# Mutations in a nanobody facing the C-terminal helix of an acyl carrier protein

## The tryptophan and its surroundings

The most distinctive feature of this site is the target's only tryptophan, a broad, flat, largely nonpolar side chain on a helix near the C-terminus. The target was the acyl carrier protein from *Xanthocytophaga*, a member of the family that carries growing acyl chains during fatty acid synthesis. The binder was a nanobody, a single antibody domain that reaches its target mainly through three loops, CDR1 to CDR3. Structures and effects alike were computed, by modelling each complex and judging its interface, and nothing was measured.

Target sequence: MSQILQQLREILKEHFLIQSSVVQPSKTFESDLGMSSLEFTELVVYLEDTYNIQLSDMDLSRVRNVRDLIWCVEQTVK

Starting nanobody: QVQLVETGGGLVQAGGSLRLSCAASGSTASTYDMGWFRQAPGKEREFVATIFSDNGNTYYADSVKGRFTISRDNGKNMVYLQMHSLKPEDTAIYYCAAVEIQISTDPDDFDYWGQGTQVTVSS

The two are predicted to dock like this:
Amino acid sequence: MSQILQQLREILKEHFLIQSSVVQPSKTFESDLGMSSLEFTELVVYLEDTYNIQLSDMDLSRVRNVRDLIWCVEQTVK
Amino acid sequence: QVQLVETGGGLVQAGGSLRLSCAASGSTASTYDMGWFRQAPGKEREFVATIFSDNGNTYYADSVKGRFTISRDNGKNMVYLQMHSLKPEDTAIYYCAAVEIQISTDPDDFDYWGQGTQVTVSS
Repeated sequence: MSQILQQLREILKEHFLIQSSVVQPSKTFESDLGMSSLEFTELVVYLEDTYNIQLSDMDLSRVRNVRDLIWCVEQTVK
Repeated sequence: QVQLVETGGGLVQAGGSLRLSCAASGSTASTYDMGWFRQAPGKEREFVATIFSDNGNTYYADSVKGRFTISRDNGKNMVYLQMHSLKPEDTAIYYCAAVEIQISTDPDDFDYWGQGTQVTVSS
């Protein structure tokens, strides 16, 4: 099981008031979760702080759904 | 249900090229993330390459980056692994694998597997 998905759900619930049950790998941040680009940027900062990483603008440009972000974090922490 | 069949393995000299094919069947096969794994004798199955069904993004293990290319023909439900500049350490059984949505390179996260095709690279 992905620990990153679990952590992402906690951040989204606590700081963005998005219920964990709607946060599924296939859901897009904009259309499905209703997040603005500013909110997405804030989410990335929380994840970068949590994992002590930096996600490049190039990698983030490829992120549309929850799976894409988990993948980016997973590949960067390795 | 998804069924996967690999073809294209064989014996090739170092520096050579080979193209593996994976035929996917099943009513929903085109919506699955697809990847290639390999297992050398005495080693664990390792990630090689993947292609996401939703956006077409591709990712590669560092050991094959720049030498291998994964591609997909949705019209034929085929996934390919084009291998160039082959090395003896690429010798392995290559497996095609599928999952509805891929979140890691862990083989345990994939639901469907082919039988494997042997690739042998002679020095």

Residues were numbered sequentially along each chain shown. The tryptophan was Trp71. In the starting model, nanobody residues Thr50, Phe52 and Tyr59 from CDR2 and Gln102 and Thr105 from CDR3 lay against it. Around it stood target Arg62 and Arg67, both positively charged, and the acidic Asp68 and Glu74. Nanobody Asp33 and Asp54 formed salt bridges with Arg67, while Ile101 and Ile103 rested against Pro25 and Arg67. Each variant below was compared with the incumbent, the best design up to that point.

## Asp54 in CDR2, Thr105 and Gln102 in CDR3

The first variant carried the mutation Asp54 to Ile in CDR2. It was predicted to bind more weakly, and the incumbent stayed. Asp54 had paired with target Arg67 through a salt bridge and with Asn65 through a hydrogen bond. Isoleucine has neither charge nor polar side-chain atoms, so it could replace neither interaction, which probably explains the loss. Its own position was not modelled with confidence.

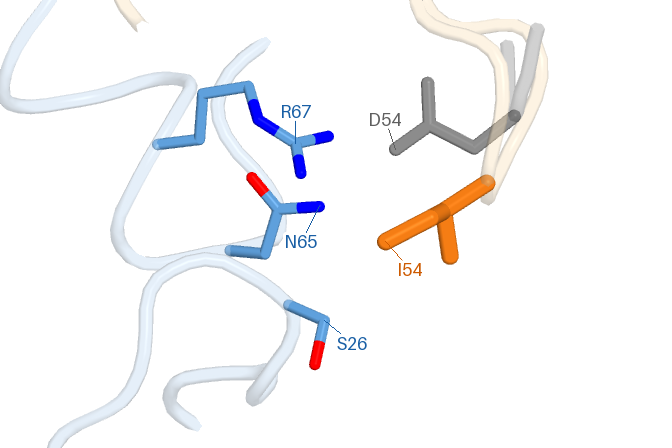
Asp54 to Ile near target residues Ser26, Asn65 and Arg67, with the old side chain in gray, the new one in orange and the target in blue. Each close-up shows one of several predicted models, with close polar atoms joined by dashes; only those that persist from model to model count as bonds in the text.

The next variant changed Thr105 to Pro in CDR3. The modelled interface deteriorated, and the mutation was dropped. Threonine had touched Trp71 and hydrogen-bonded to target Lys78. Proline lacks the hydroxyl group needed for such a side-chain bond, a likely part of the cost, and the model gave it no dependable placement.

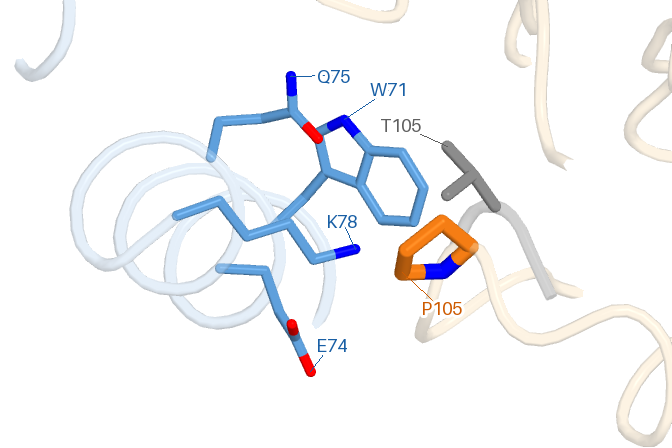
Thr105 to Pro beside target residues Trp71, Glu74, Gln75 and Lys78.

In the following variant, Gln102 in CDR3 became Ala. This one was predicted to bind more tightly, and it became the incumbent. Glutamine had rested on Trp71; alanine did too, and its backbone also hydrogen-bonded to that residue. Elsewhere, nanobody Asn55 gained a hydrogen bond to Asp68, Asn57 gained one to the backbone of Arg62, and Tyr59 reached Gln75. A small, nonpolar side chain may simply have suited the tryptophan surface better than a longer polar one.

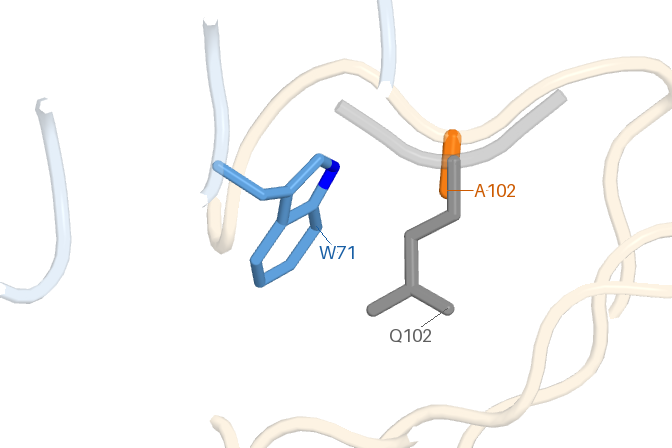
Gln102 to Ala against target Trp71.

## Phe52 and Asn57 in CDR2

Phe52 to Leu, in CDR2, came next, and the modelled interface deteriorated. The incumbent was retained. Both side chains lay against target Arg67 and Trp71, and the variant even gained a backbone hydrogen bond from Tyr60 to Gln75. The listed contacts therefore do not account for the result, though the loss of an aromatic ring beside Trp71 is a plausible reason.

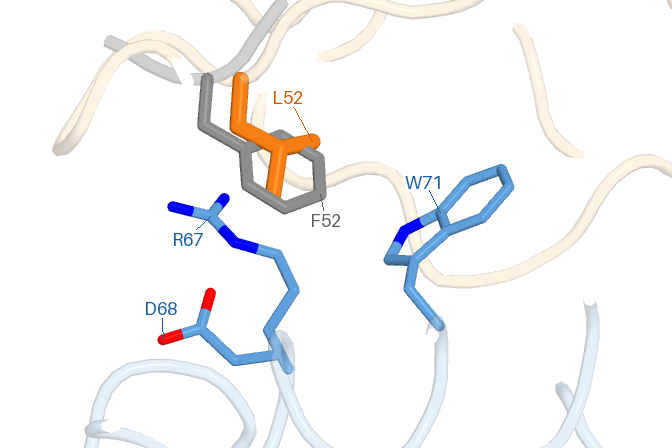
Phe52 to Leu near target residues Arg67, Asp68 and Trp71.

Further along CDR2, Asn57 was changed to Ser, and the variant was predicted to bind more weakly, so asparagine remained. Its side chain had hydrogen-bonded to the backbone of target Arg62, whereas serine made no lasting contact with the target. Two neighboring hydrogen bonds also disappeared, one between Asn55 and Asp68 and one from the backbone of Thr58 to Arg62. Serine is polar but shorter, and may not have reached far enough.

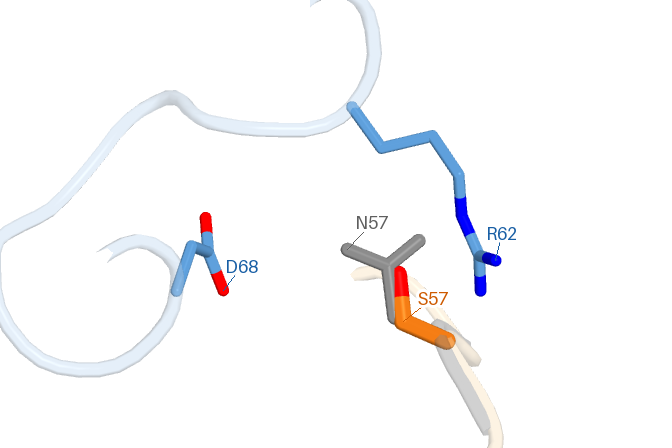
Asn57 to Ser near target residues Arg62 and Asp68.

A double variant combined Phe52 to Tyr in CDR2 with Ala102 to Leu in CDR3. It was predicted to bind far more weakly, and neither mutation was kept. In the incumbent, Phe52 had covered Arg67 and Trp71, while Ala102 had touched Trp71 and hydrogen-bonded to it through the backbone. Neither replacement was placed confidently. The pair added a hydroxyl group at one position and bulk at the other, and the result cannot be assigned to either.

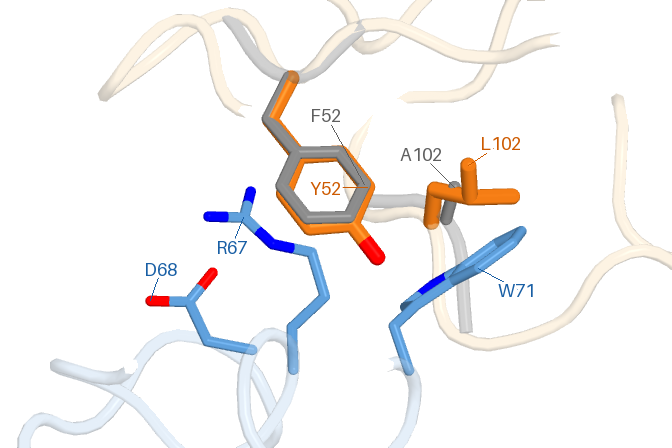
Phe52 to Tyr and Ala102 to Leu, laid onto the incumbent's pose, near target residues Arg67, Asp68 and Trp71.

## Positions 104 and 105 in CDR3

Ser104 in CDR3 was then mutated to Leu. The modelled interface deteriorated sharply, and serine was retained. It had made only glancing contact with target Trp71 and Glu74, and leucine had no reliable modelled position. A bulky, nonpolar side chain was probably a poor fit so close to an acidic residue.

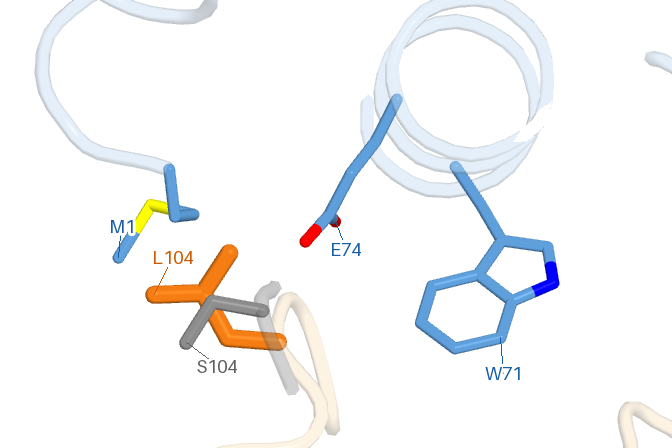
Ser104 to Leu near target residues Met1, Trp71 and Glu74.

At the neighboring position, Thr105 became Ser. With this mutation the modelled interface improved, and serine was carried forward. Threonine had been resting on Trp71. Serine kept that contact and added hydrogen bonds to Glu74 and Lys78, as well as one from its backbone to Glu74. Serine retains the hydroxyl group but is smaller, which may have let it settle among these polar partners.

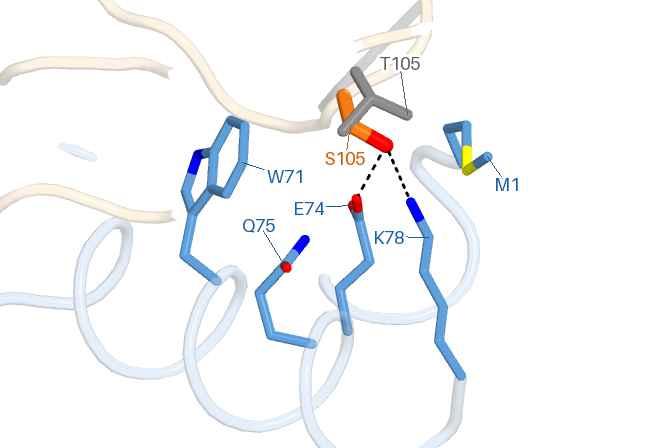
Thr105 to Ser among target residues Met1, Trp71, Glu74, Gln75 and Lys78.

Position 104 was revisited with Ser104 to Gly. The variant was predicted to bind more tightly and took over as the incumbent. Its contacts offer little explanation: both residues only brushed Trp71 and Glu74. Removing the side chain may have eased crowding.

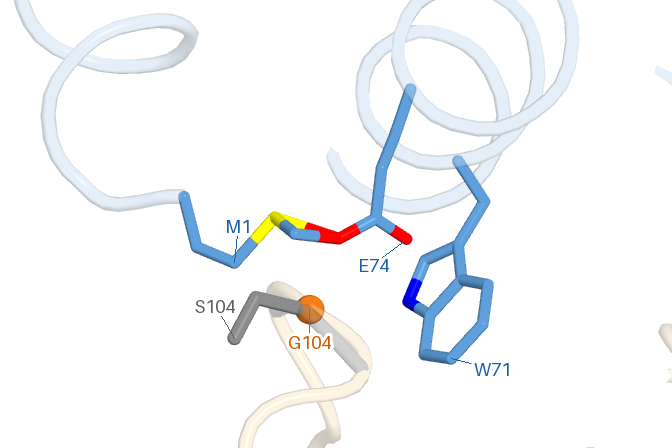
Ser104 to Gly near target residues Met1, Trp71 and Glu74.

Another double variant joined Phe52 to Trp in CDR2 with Gly104 to Pro in CDR3. It was predicted to bind far more weakly, and both mutations were discarded. Phe52 had lain against Arg67 and Trp71, and Gly104 had sat lightly beside Trp71 and Glu74; neither new residue could be positioned with confidence. Tryptophan is larger than phenylalanine and proline is more rigid than glycine, so either change could have contributed.

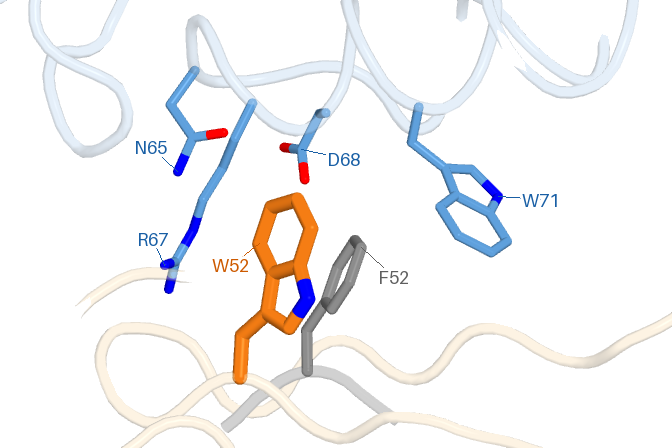
Phe52 to Trp near target residues Asn65, Arg67, Asp68 and Trp71.

## Tyr59 in CDR2 and Asp33 in CDR1

Tyr59 to Phe in CDR2 was paired with Asp109 to Glu in CDR3. The modelled interface improved, and both mutations were carried forward. Tyr59 had covered target Arg62, Trp71 and Gln75; Phe59 covered Arg62, Trp71 and Cys72. Residue 109 had no lasting contact with the target before or after. Phenylalanine's less polar ring may suit this surface, but the two mutations were not separated, so the gain belongs to the pair.

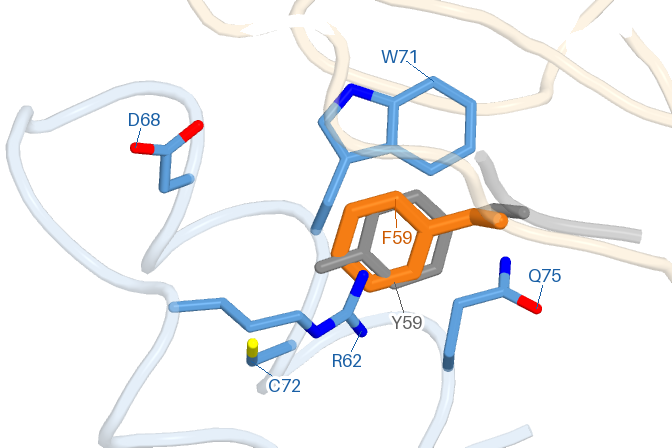
Tyr59 to Phe near target residues Arg62, Asp68, Trp71, Cys72 and Gln75.

In CDR1, Asp33 was lengthened to Glu. This variant was predicted to bind more weakly, and aspartate stayed. Its salt bridge with target Arg67 survived the mutation, and glutamate also lay against the arginine. The contacts thus do not explain the decline; the extra length may have fitted less well.

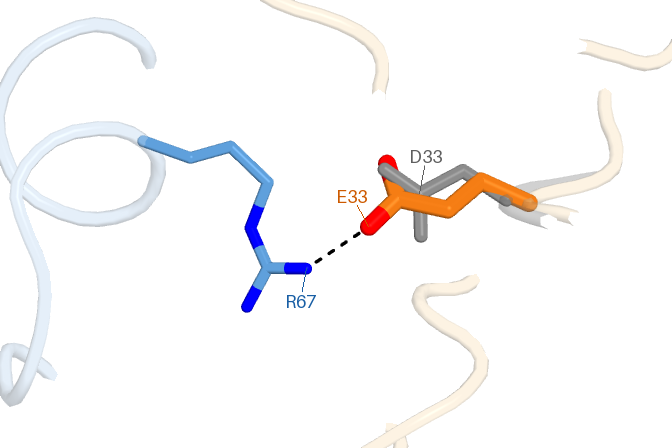
Asp33 to Glu facing target Arg67.

## Positions 104 and 103 in CDR3

Gly104 was next replaced by Ile, and the modelled interface deteriorated sharply. Glycine remained in the incumbent. Where it had only skimmed Trp71 and Glu74, isoleucine pressed against Glu74, and neighboring Ile103 gained a backbone hydrogen bond to Trp71. More contact did not mean a better prediction here, perhaps because a bulky, nonpolar side chain was a poor match for an acidic one.

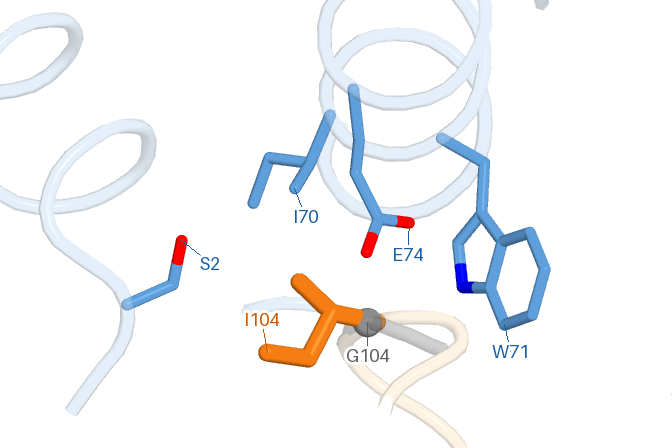
Gly104 to Ile near target residues Ser2, Ile70, Trp71 and Glu74.

One residue earlier, Ile103 became Phe. The variant was predicted to bind far more weakly and was set aside. Isoleucine had touched target Ser2 and Pro25; phenylalanine kept both and added Leu5. Ser105 also gained a hydrogen bond to Gln75, while Ile101 lost its contact with Ser26. These modest shifts do not explain so large a drop, although the larger ring may have disturbed the loop.

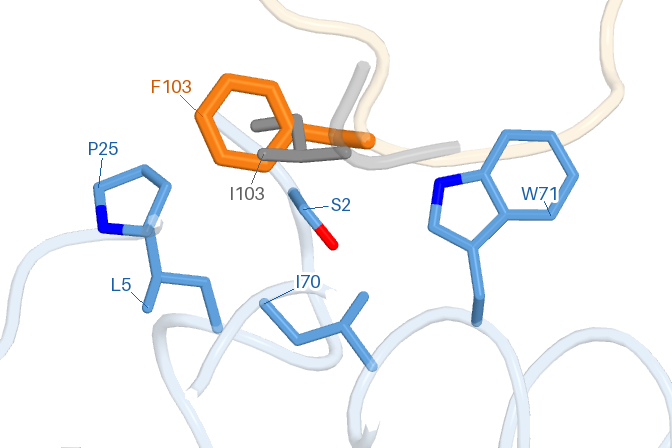
Ile103 to Phe near target residues Ser2, Leu5, Pro25, Ile70 and Trp71.

## Positions 52, 59 and 102 around Trp71

Phe52 to Arg in CDR2 was predicted to bind far more weakly, and phenylalanine was kept. It had rested on target Arg67 and Trp71, whereas arginine found no trustworthy place in the model. Setting a positive charge beside Arg67 probably caused repulsion.

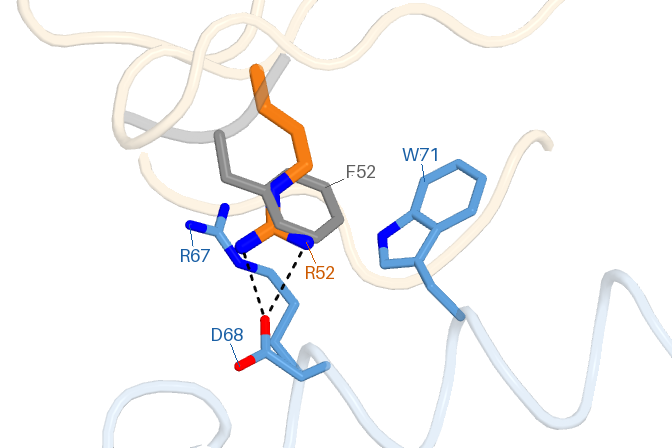
Phe52 to Arg near target residues Arg67, Asp68 and Trp71.

A further double variant put Phe59 back to Tyr in CDR2 and changed Ala102 to Leu in CDR3. The modelled interface deteriorated sharply, and the incumbent was unchanged. Phe59 had touched Arg62, Trp71 and Cys72, but Tyr59 kept only Trp71. Leu102 still lay against Trp71 without the backbone hydrogen bond made by Ala102. The added polarity and the added bulk are both possible causes, and this variant could not separate them.

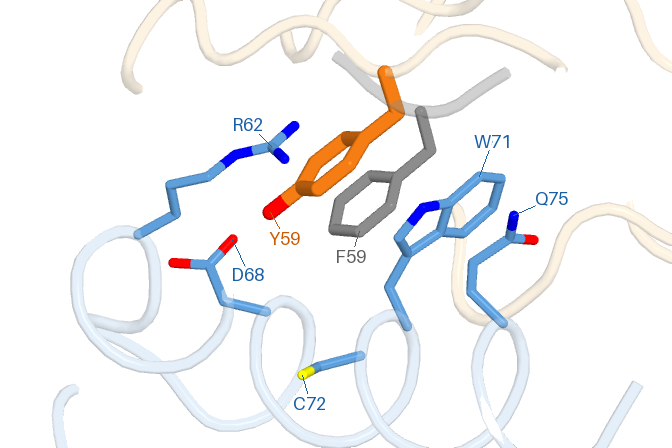
Phe59 to Tyr near target residues Arg62, Asp68, Trp71, Cys72 and Gln75.

Phe59 was also changed to Leu on its own. That variant was predicted to bind far more weakly, so phenylalanine stayed. Its contacts with Arg62, Trp71 and Cys72 were replaced by a side chain of uncertain position. Leucine is nonpolar but lacks an aromatic ring, which suggests that greasiness alone was not enough at this position.

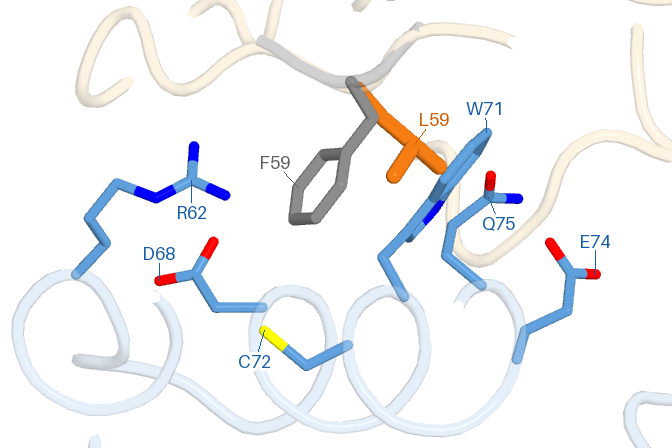
Phe59 to Leu, laid onto the incumbent's pose, near target residues Arg62, Asp68, Trp71, Cys72, Glu74 and Gln75.

At position 102, Ala was returned to Gln. The variant was predicted to bind far more weakly, and alanine was retained. Alanine had rested on Trp71 and hydrogen-bonded to it through its backbone; glutamine had no confidently modelled position. As in the earlier exchange at this site, the longer polar side chain appeared to suit the tryptophan less well.

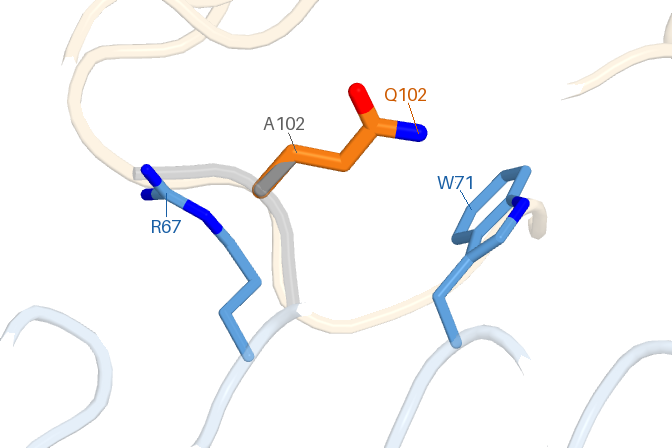
Ala102 to Gln near target residues Arg67 and Trp71.

## The final design

The best design overall carried Tyr59 to Phe, Gln102 to Ala, Ser104 to Gly, Thr105 to Ser and Asp109 to Glu. It was predicted to bind far more tightly than the starting nanobody, and its interface was modelled with confidence.

Final nanobody: QVQLVETGGGLVQAGGSLRLSCAASGSTASTYDMGWFRQAPGKEREFVATIFSDNGNTFYADSVKGRFTISRDNGKNMVYLQMHSLKPEDTAIYYCAAVEIAIGSDPDEFDYWGQGTQVTVSS

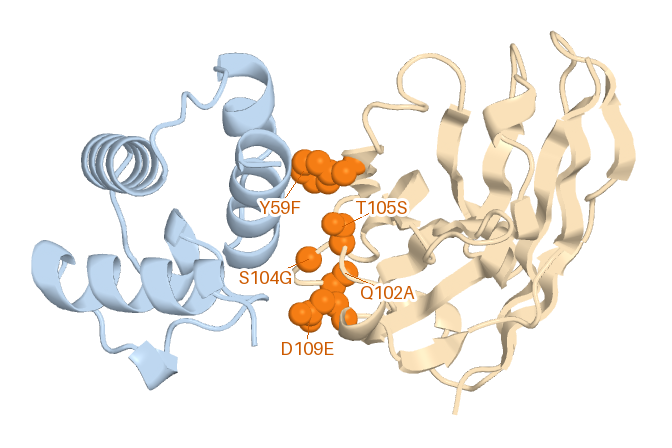
The whole final complex, with the target in pale blue, the nanobody in pale orange and the side chains that differ from the start as orange spheres.

## What this target wants from a binder

The predictions favored a nonpolar, partly aromatic surface around target Trp71. Phenylalanine served best at position 52, where leucine and arginine each did worse alone; tyrosine and tryptophan were tried there only alongside other mutations and remain unresolved. Position 59 also favored an aromatic ring over leucine, but the preference for phenylalanine over tyrosine was never isolated. At 102, small alanine was favored over glutamine in both direct exchanges, while leucine appeared only in double variants.

Around this surface, the predictions favored polar groups matched to their partners. Acidic residues at 33 and 54 faced Arg67, with aspartate preferred to glutamate at 33. Asparagine at 57 reached the backbone of Arg62 in a way that serine did not. Serine at 105 bonded to Glu74 and was favored over threonine, which had itself been favored over proline.

Bulk near Glu74 was best avoided: glycine at 104 outdid serine, and leucine and isoleucine there were strongly disfavored, with proline untested by itself. At 103, isoleucine was preferred to the larger phenylalanine, even though the latter touched more of the target. For this site, the predictions rewarded side chains that fitted their surroundings over those that merely added contact.